A nanobody against a BrnT family toxin

This site on a bacterial BrnT family toxin posed a mixed chemical problem. A helix presented lysines and polar side chains, the strands beside it exposed valine and isoleucine, and a loop offered backbone groups for hydrogen bonding. One nanobody surface had to meet all three.

Target sequence: MKIEKVVIPAGIENKIESKHNVRVNEIRQALINEPRIRFAEKGNVKGNDVYVAFGRTFGGRYLSVFFVYKPENKTGIVISARDMTKKERKAYGKK

Starting nanobody: EVQLVESGGGVVQPGGSLRLSCVASRINVRNAFMAWYRQTPGNQRDWLATIDTEGEKLYADSVKGRFTVSRDNAKNTVYLQMNSLRPEDTALYYCRDDVYDYWGQGTLVTVSS

The two are predicted to dock like this:
Amino acid sequence: MKIEKVVIPAGIENKIESKHNVRVNEIRQALINEPRIRFAEKGNVKGNDVYVAFGRTFGGRYLSVFFVYKPENKTGIVISARDMTKKERKAYGKK
Amino acid sequence: EVQLVESGGGVVQPGGSLRLSCVASRINVRNAFMAWYRQTPGNQRDWLATIDTEGEKLYADSVKGRFTVSRDNAKNTVYLQMNSLRPEDTALYYCRDDVYDYWGQGTLVTVSS
Repeated sequence: MKIEKVVIPAGIENKIESKHNVRVNEIRQALINEPRIRFAEKGNVKGNDVYVAFGRTFGGRYLSVFFVYKPENKTGIVISARDMTKKERKAYGKK
Repeated sequence: EVQLVESGGGVVQPGGSLRLSCVASRINVRNAFMAWYRQTPGNQRDWLATIDTEGEKLYADSVKGRFTVSRDNAKNTVYLQMNSLRPEDTALYYCRDDVYDYWGQGTLVTVSS
């Protein structure tokens, strides 16, 4: 999967920041810094499904970033982000 | 094709109330990040409120305590209850699916004496 564009809608950005204290720059960093991407669930629109990216910010924060992928324009639409769980961090380290 | 249709706009006096509706087709509002925006001439669309897939509600500071977003999953409809309306709330109001970037056509709200 190649992600050429990342979009974070305003309402979603506000939710992520208020609930998880994750900033836009941290989300963008986690998506470009060698992320491990997994299918999460089917999306609301056929062909645009939900994935999770396990990635690290440049400051060393481990994030799970949930996004809808639009393959037609290689765009990730962020719908959630949070710190990795302990299990996710362990799996991310093993590659 | 996804379609969003807003209704409920109109002319109201300052201090009045209106309830806007957004009926969705070809998507389920239950599984969507639905949002309300407004636009005045010559300006960008301003985000007002979001209701997420878990039913959590978020508001812009300019409308907190006056506007309430909600949804009725059985009717596949999202609402914006607008109370204590002010002249500066005069705008074209849009419903949007924030994730898939679908917009309604808008419904006009005019607040004037």

Every structure and binding outcome here was computed, with each verdict drawn from a predicted interface and none from a measurement. Residues are numbered sequentially along each chain, without an antibody numbering scheme.

In the starting model, the nanobody's CDR2 faced the target helix, with D52 and L58 at target K15 and E56 at target K19. Framework W47 lay against target A10, G11 and N14. F33 in CDR1 and V99 in CDR3 covered the hydrophobic patch, D98 rested on target P9, and N31 and Y100 engaged the loop around target N44. A script chose the edits, applying each to the running best.

1. The first step was E56D, which shortened a CDR2 glutamate that formed a salt bridge with target K19. Our model estimated that the edit left binding about the same, so the starting design remained the running best. The aspartate paired with target K15 instead, and one salt bridge probably stood in for the other.

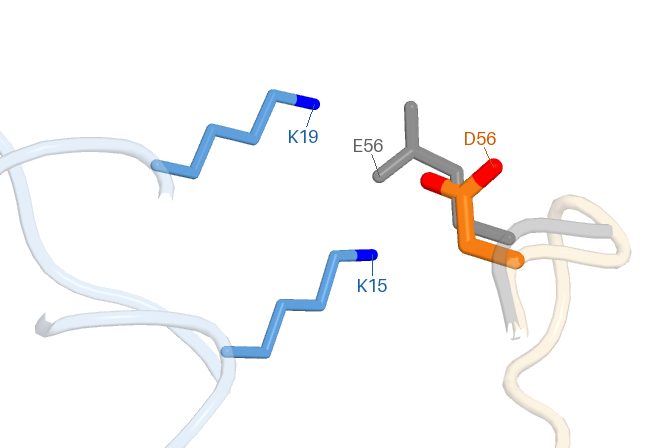
E56D beside target K15 and K19, with the old side chain in gray, the new one in orange and the target's residues in blue. In every panel, a dashed line is a polar contact in that particular model; the text counts only contacts that most of the models share.

2. F33P put proline in place of the CDR1 ring that lay against target I12 and I79. According to the prediction, the variant bound worse than the running best, and it was set aside. It could not be placed reliably on the target. Proline would cover less hydrophobic surface and might also have distorted the local backbone.

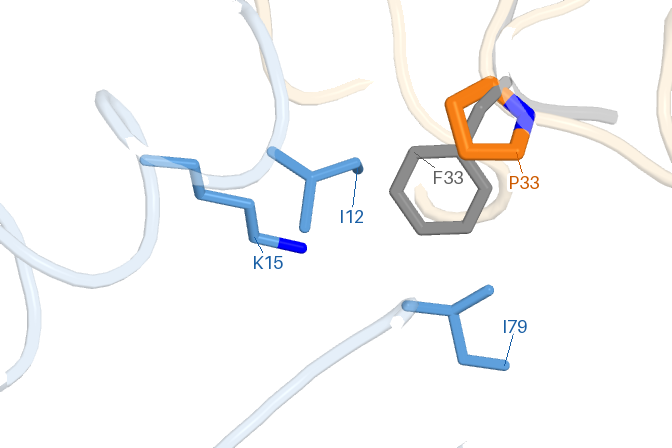
F33P shown with target I12, K15 and I79.

3. L58R replaced a CDR2 leucine that leaned on target K15. There was reason to expect stronger binding from this edit, and the variant became the running best. The arginine kept the contact with target K15, extended along N14 and hydrogen bonded to S18. Its aliphatic stem probably did the leucine's job while its polar tip reached more of the helix.

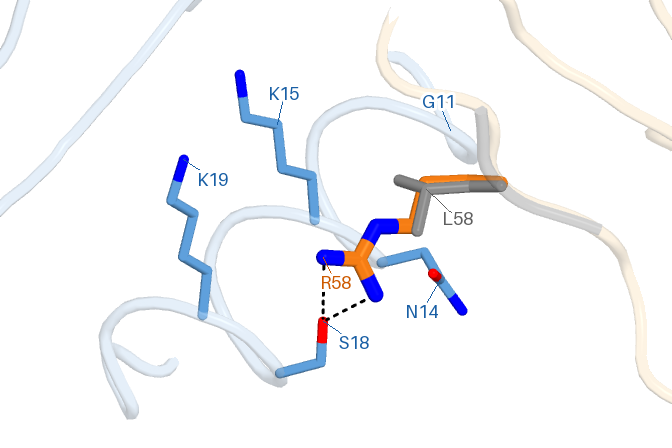
L58R alongside target G11, N14, K15, S18 and K19.

4. With R58 carried forward, D98G removed the CDR3 side chain that rested on target P9. The predicted consequence was greatly weakened binding, and D98 stayed. No dependable bound arrangement emerged. Beyond giving up the contact, glycine may have loosened the loop that positioned the nanobody's V99 and Y100.

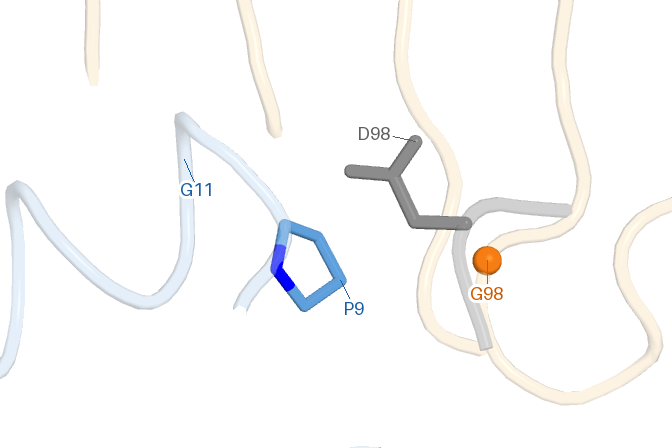
The D98G variant laid onto the earlier design's pose, near target P9 and G11.

5. Y100R changed the CDR3 tyrosine that nestled against target N44, V45, N48 and V68 and hydrogen bonded to the backbone of N44 and N48. Our model estimated that the edit sharply diminished binding, and it was dropped. The variant's position on the target was uncertain. A flexible, charged side chain was presumably a poor substitute for a flat ring in this partly hydrophobic niche.

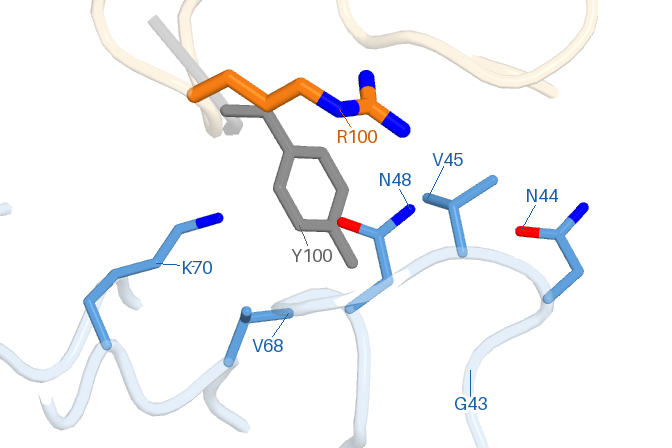
Y100R among target G43, N44, V45, N48, V68 and K70.

6. Y100L exchanged the same tyrosine, with its packing and its hydrogen bonds to the target loop, for an aliphatic residue. The prediction had this variant binding worse than the running best, which was retained. Leucine contacted only target V45, and the nanobody's N31 lost its backbone hydrogen bond to target N44. Hydrophobicity alone apparently could not replace the tyrosine's reach and hydroxyl.

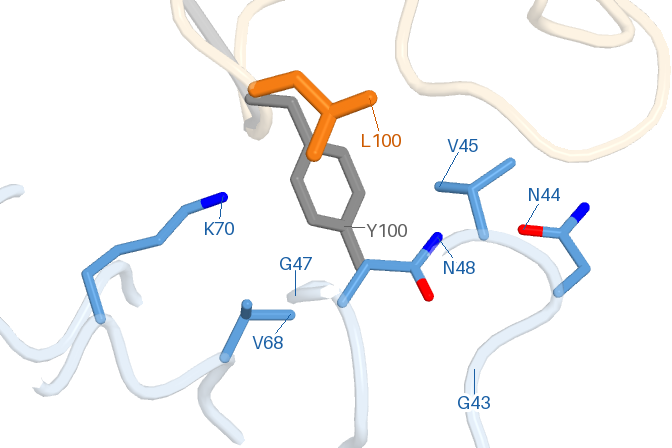
Y100L with target N44, V45, N48, V68 and their neighbours.

7. E54R reversed the charge of a CDR2 glutamate that, in the running best, formed a salt bridge with target K15. There was reason to expect much weaker binding, so E54 was kept. The modelling gave no trustworthy complex. The likely cause was that an attraction to the lysine had become a repulsion.

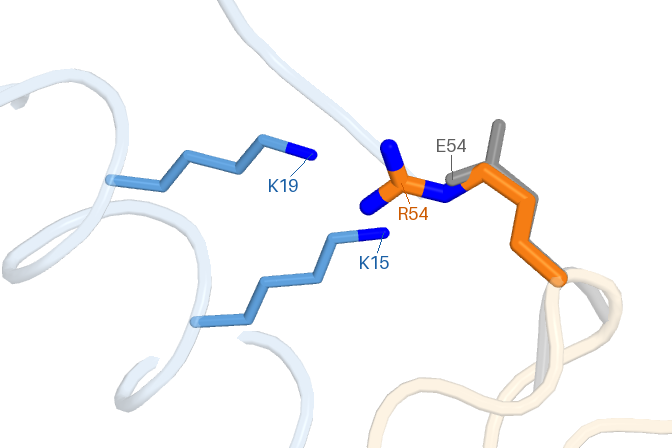
The E54R variant superimposed on the earlier design's pose, with target K15 and K19.

8. A32H enlarged a CDR1 alanine that only grazed target N44. The computed consequence was roughly preserved binding, and the running best did not change. Histidine settled against target N44, but the nanobody's Y100 lost its hydrogen bond to the backbone of target N48. The gain and the loss may have cancelled.

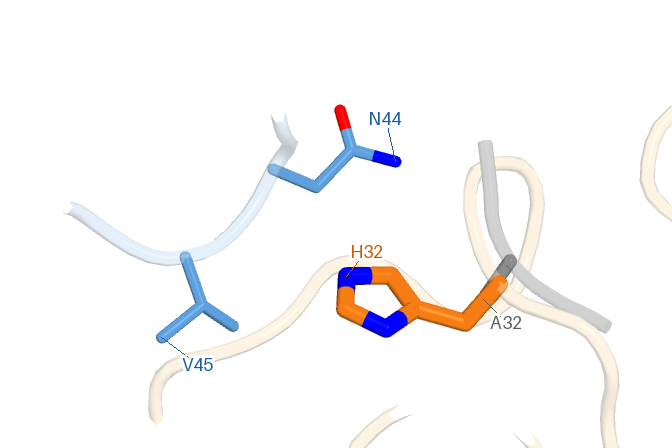
A32H next to target N44 and V45.

9. N31V placed a branched hydrophobic side chain on the CDR1 residue that made a backbone hydrogen bond to target N44. Our model estimated that this diminished binding, and N31 stayed. Valine hardly reached target N44. Elsewhere, the nanobody's F33 left target I79 for G11 and K15, its E54 gained a salt bridge to target K19, and its Y100 lost the bond to the target N48 backbone. The pattern suggested a shift toward the helix at the expense of the loop and strands.

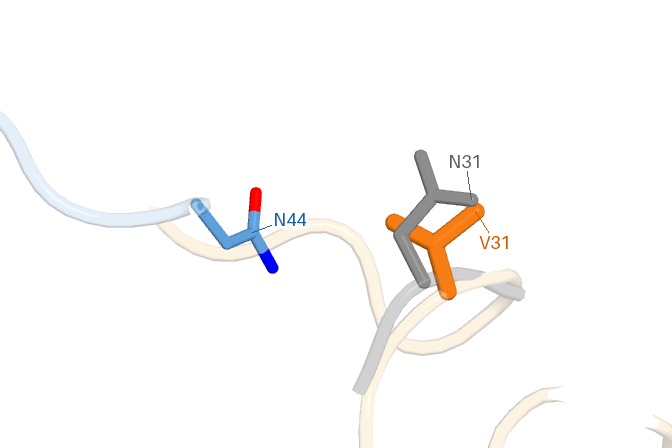
N31V beside target N44.

10. D101L replaced a CDR3 aspartate that had only marginal contact with target K70. According to the prediction, the variant bound less well than the running best, and it was not kept. Leucine lay against target I77, while the nanobody's F33 picked up target G11 and its R58 hydrogen bonded to target N14. However, F33 lost target I79, and Y100 lost its bond to the target N48 backbone. The displaced contacts were probably worth more than the new ones.

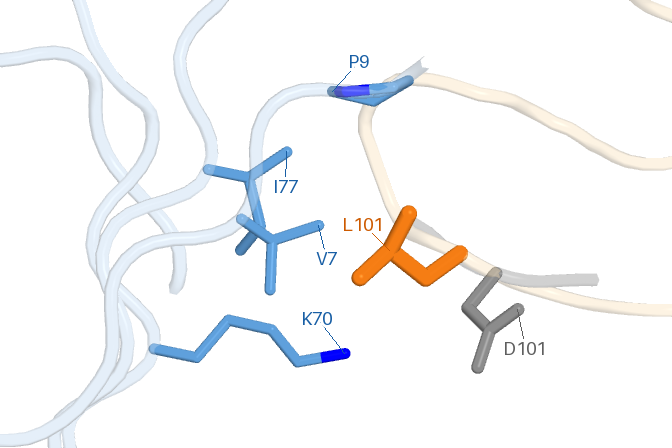
D101L with target V7, P9, K70 and I77.

11. T53K lengthened and charged a CDR2 residue that had no consistent contact with the target. There was reason to expect that this made binding stronger, and K53 joined R58 in the running best. The lysine formed a salt bridge with target E41, on a strand. It seemed to have recruited a new partner from a position with no contact to lose.

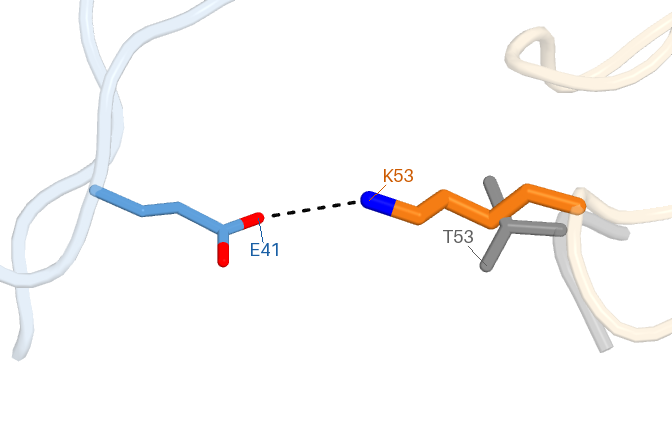
T53K shown with target E41.

12. Y100H put a smaller aromatic ring in place of the CDR3 tyrosine, which now lay against target N44, V45 and V68 and still bonded to the backbone of N44 and N48. The predicted consequence was severely weakened binding, and tyrosine was retained. Histidine touched and hydrogen bonded to target N48 alone, and the nanobody's V99 lost target I79. Taken with arginine and leucine, this suggested that the niche needed a full-sized ring with a polar tip.

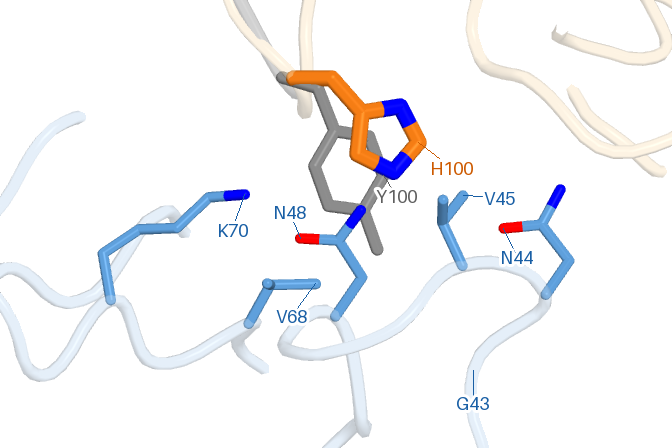
Y100H among target G43, N44, V45, N48, V68 and K70.

13. V99G removed the CDR3 side chain seated on target V68, I77 and I79. Our model estimated that the edit reduced binding, so V99 remained. Glycine only skimmed those residues. The nanobody's Y100 gained a backbone hydrogen bond to target K70, while its E56 lost a salt bridge to target K15. Leaving the hydrophobic patch poorly covered was the most likely cost.

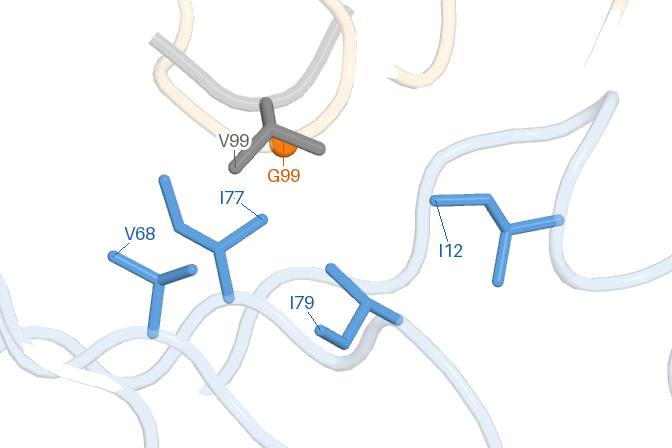
V99G facing target I12, V68, I77 and I79.

14. D52A took the carboxylate from a CDR2 residue that paired with target K15. In the prediction, this variant bound far worse than the running best, and it was discarded. Alanine made no lasting target contact, although the nanobody's Y100 gained a backbone hydrogen bond to target K70. The neighbouring CDR2 acids apparently could not make up for the missing salt bridge.

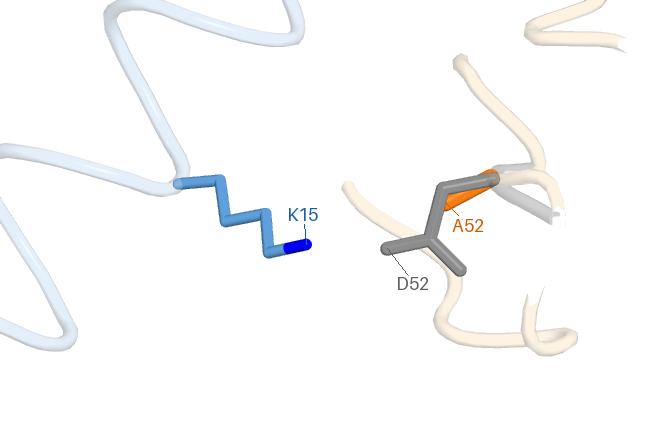
D52A beside target K15.

15. E56Q swapped acid for amide at a CDR2 glutamate that by now bridged both target K15 and K19. There was reason to expect far weaker binding, and the edit was not carried forward. Glutamine scarcely contacted either lysine, and the backbone bond from the nanobody's Y100 to target K70 appeared again. Because glutamine is nearly the same size as glutamate, the result pointed to charge as the important property.

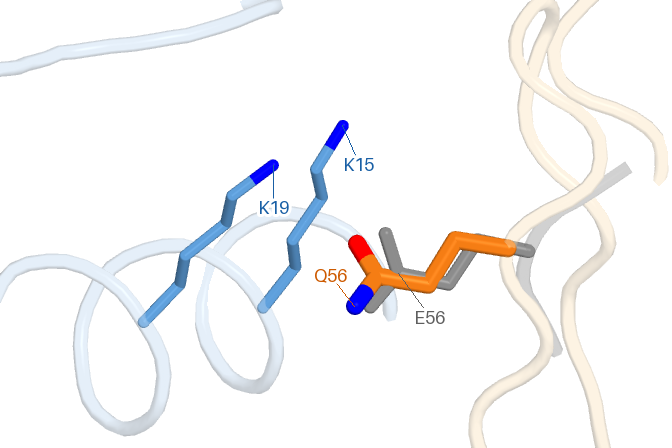
E56Q with target K15 and K19.

16. E56D shortened that same glutamate, the partner of target K15 and K19, repeating the first edit in a design that now carried K53 and R58. The predicted consequence was strengthened binding, and the variant became the running best. Aspartate lay against target K15 and formed a salt bridge with K19. The contacts alone did not explain the gain, though a shorter acid has less flexibility to lose on binding. Since the edit had earlier been about neutral, its value probably depended on the altered CDR2 around it.

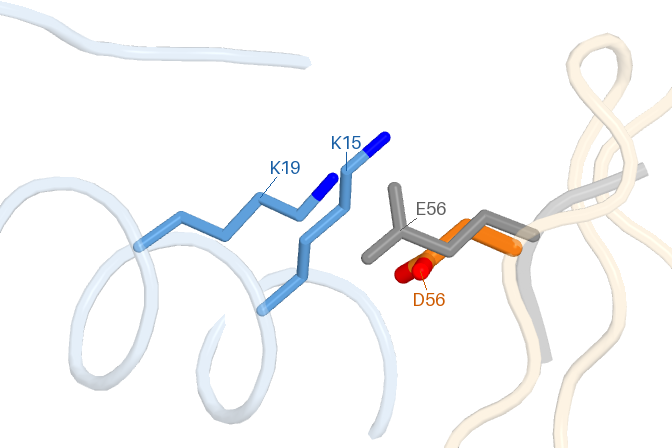
E56D shown with target K15 and K19.

17. D101Y introduced a large ring at the CDR3 aspartate that just brushed target K70. Our model estimated that this greatly diminished binding, and D101 stayed. Tyrosine rested on target I77, while the nanobody's D56 lost its salt bridge to target K19 and its R58 was no longer near that lysine's like charge. As with leucine, reaching target I77 seemed to come at the price of disturbing the interface elsewhere.

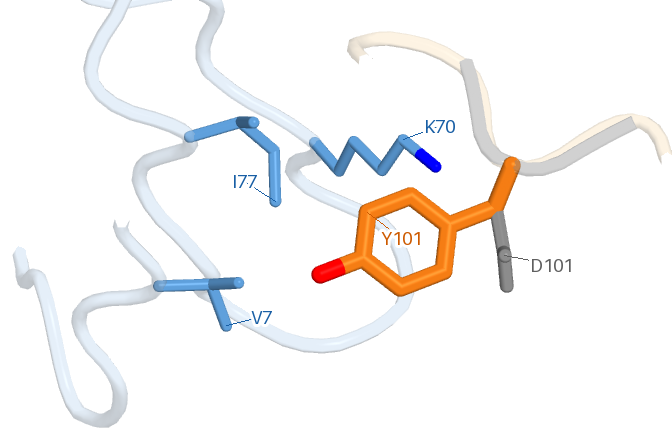
D101Y near target V7, K70 and I77.

18. D52R put a long, positive side chain in place of the CDR2 aspartate paired with target K15. According to the prediction, the variant bound much worse than the running best, which stood. No convincing placement on the target was found. Given the alanine result, losing the acid may have been enough, with bulk and repulsion as possible further penalties.

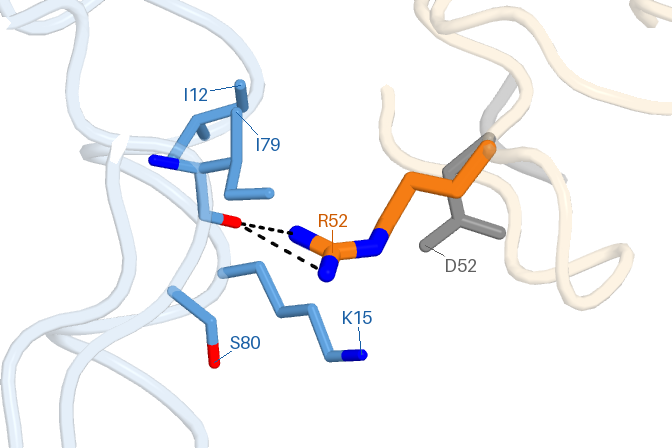
D52R with target I12, K15, I79 and S80.

The best design overall came from step 16 and carried T53K, E56D and L58R, all in CDR2. It was predicted to bind far better than the starting nanobody, and its interface was modelled with confidence.

Final nanobody: EVQLVESGGGVVQPGGSLRLSCVASRINVRNAFMAWYRQTPGNQRDWLATIDKEGDKRYADSVKGRFTVSRDNAKNTVYLQMNSLRPEDTALYYCRDDVYDYWGQGTLVTVSS

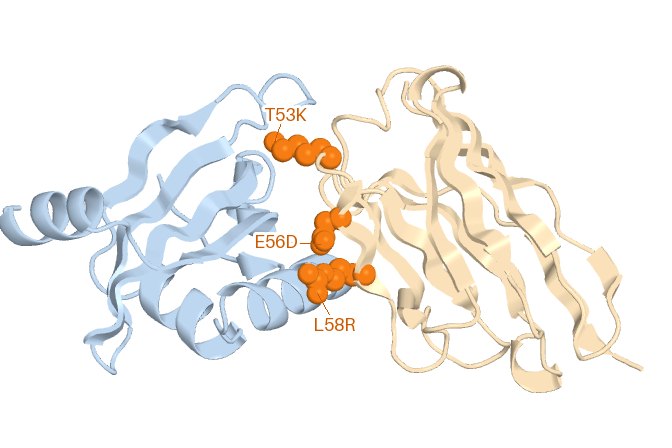
The whole final complex, with the target in pale blue, the nanobody in pale orange and the side chains that differ from the start as orange spheres.

Opposite the target helix, the predictions favored acids at nanobody positions 52, 54 and 56 to meet target K15 and K19, with aspartate preferred at 56 once K53 and R58 were present. They favored positive residues where each had a specific partner: lysine at 53 for target E41, and arginine at 58 along target N14, K15 and S18, despite the nearby charge of K19.

Over the hydrophobic patch and the loop, they favored keeping the nanobody's F33 on target I12 and I79, its V99 on target V68, I77 and I79, and its Y100, which combined ring packing with hydrogen bonds to the target backbone. Nanobody N31, D98 and D101 also fared better than their replacements, while W47 contacted the helix but was never varied. The changes to avoid, on these predictions, were neutralizing or reversing the CDR2 acids, putting glycine or proline at packing positions, replacing Y100, and adding hydrophobic bulk at 101, where a new contact came with the loss of established ones.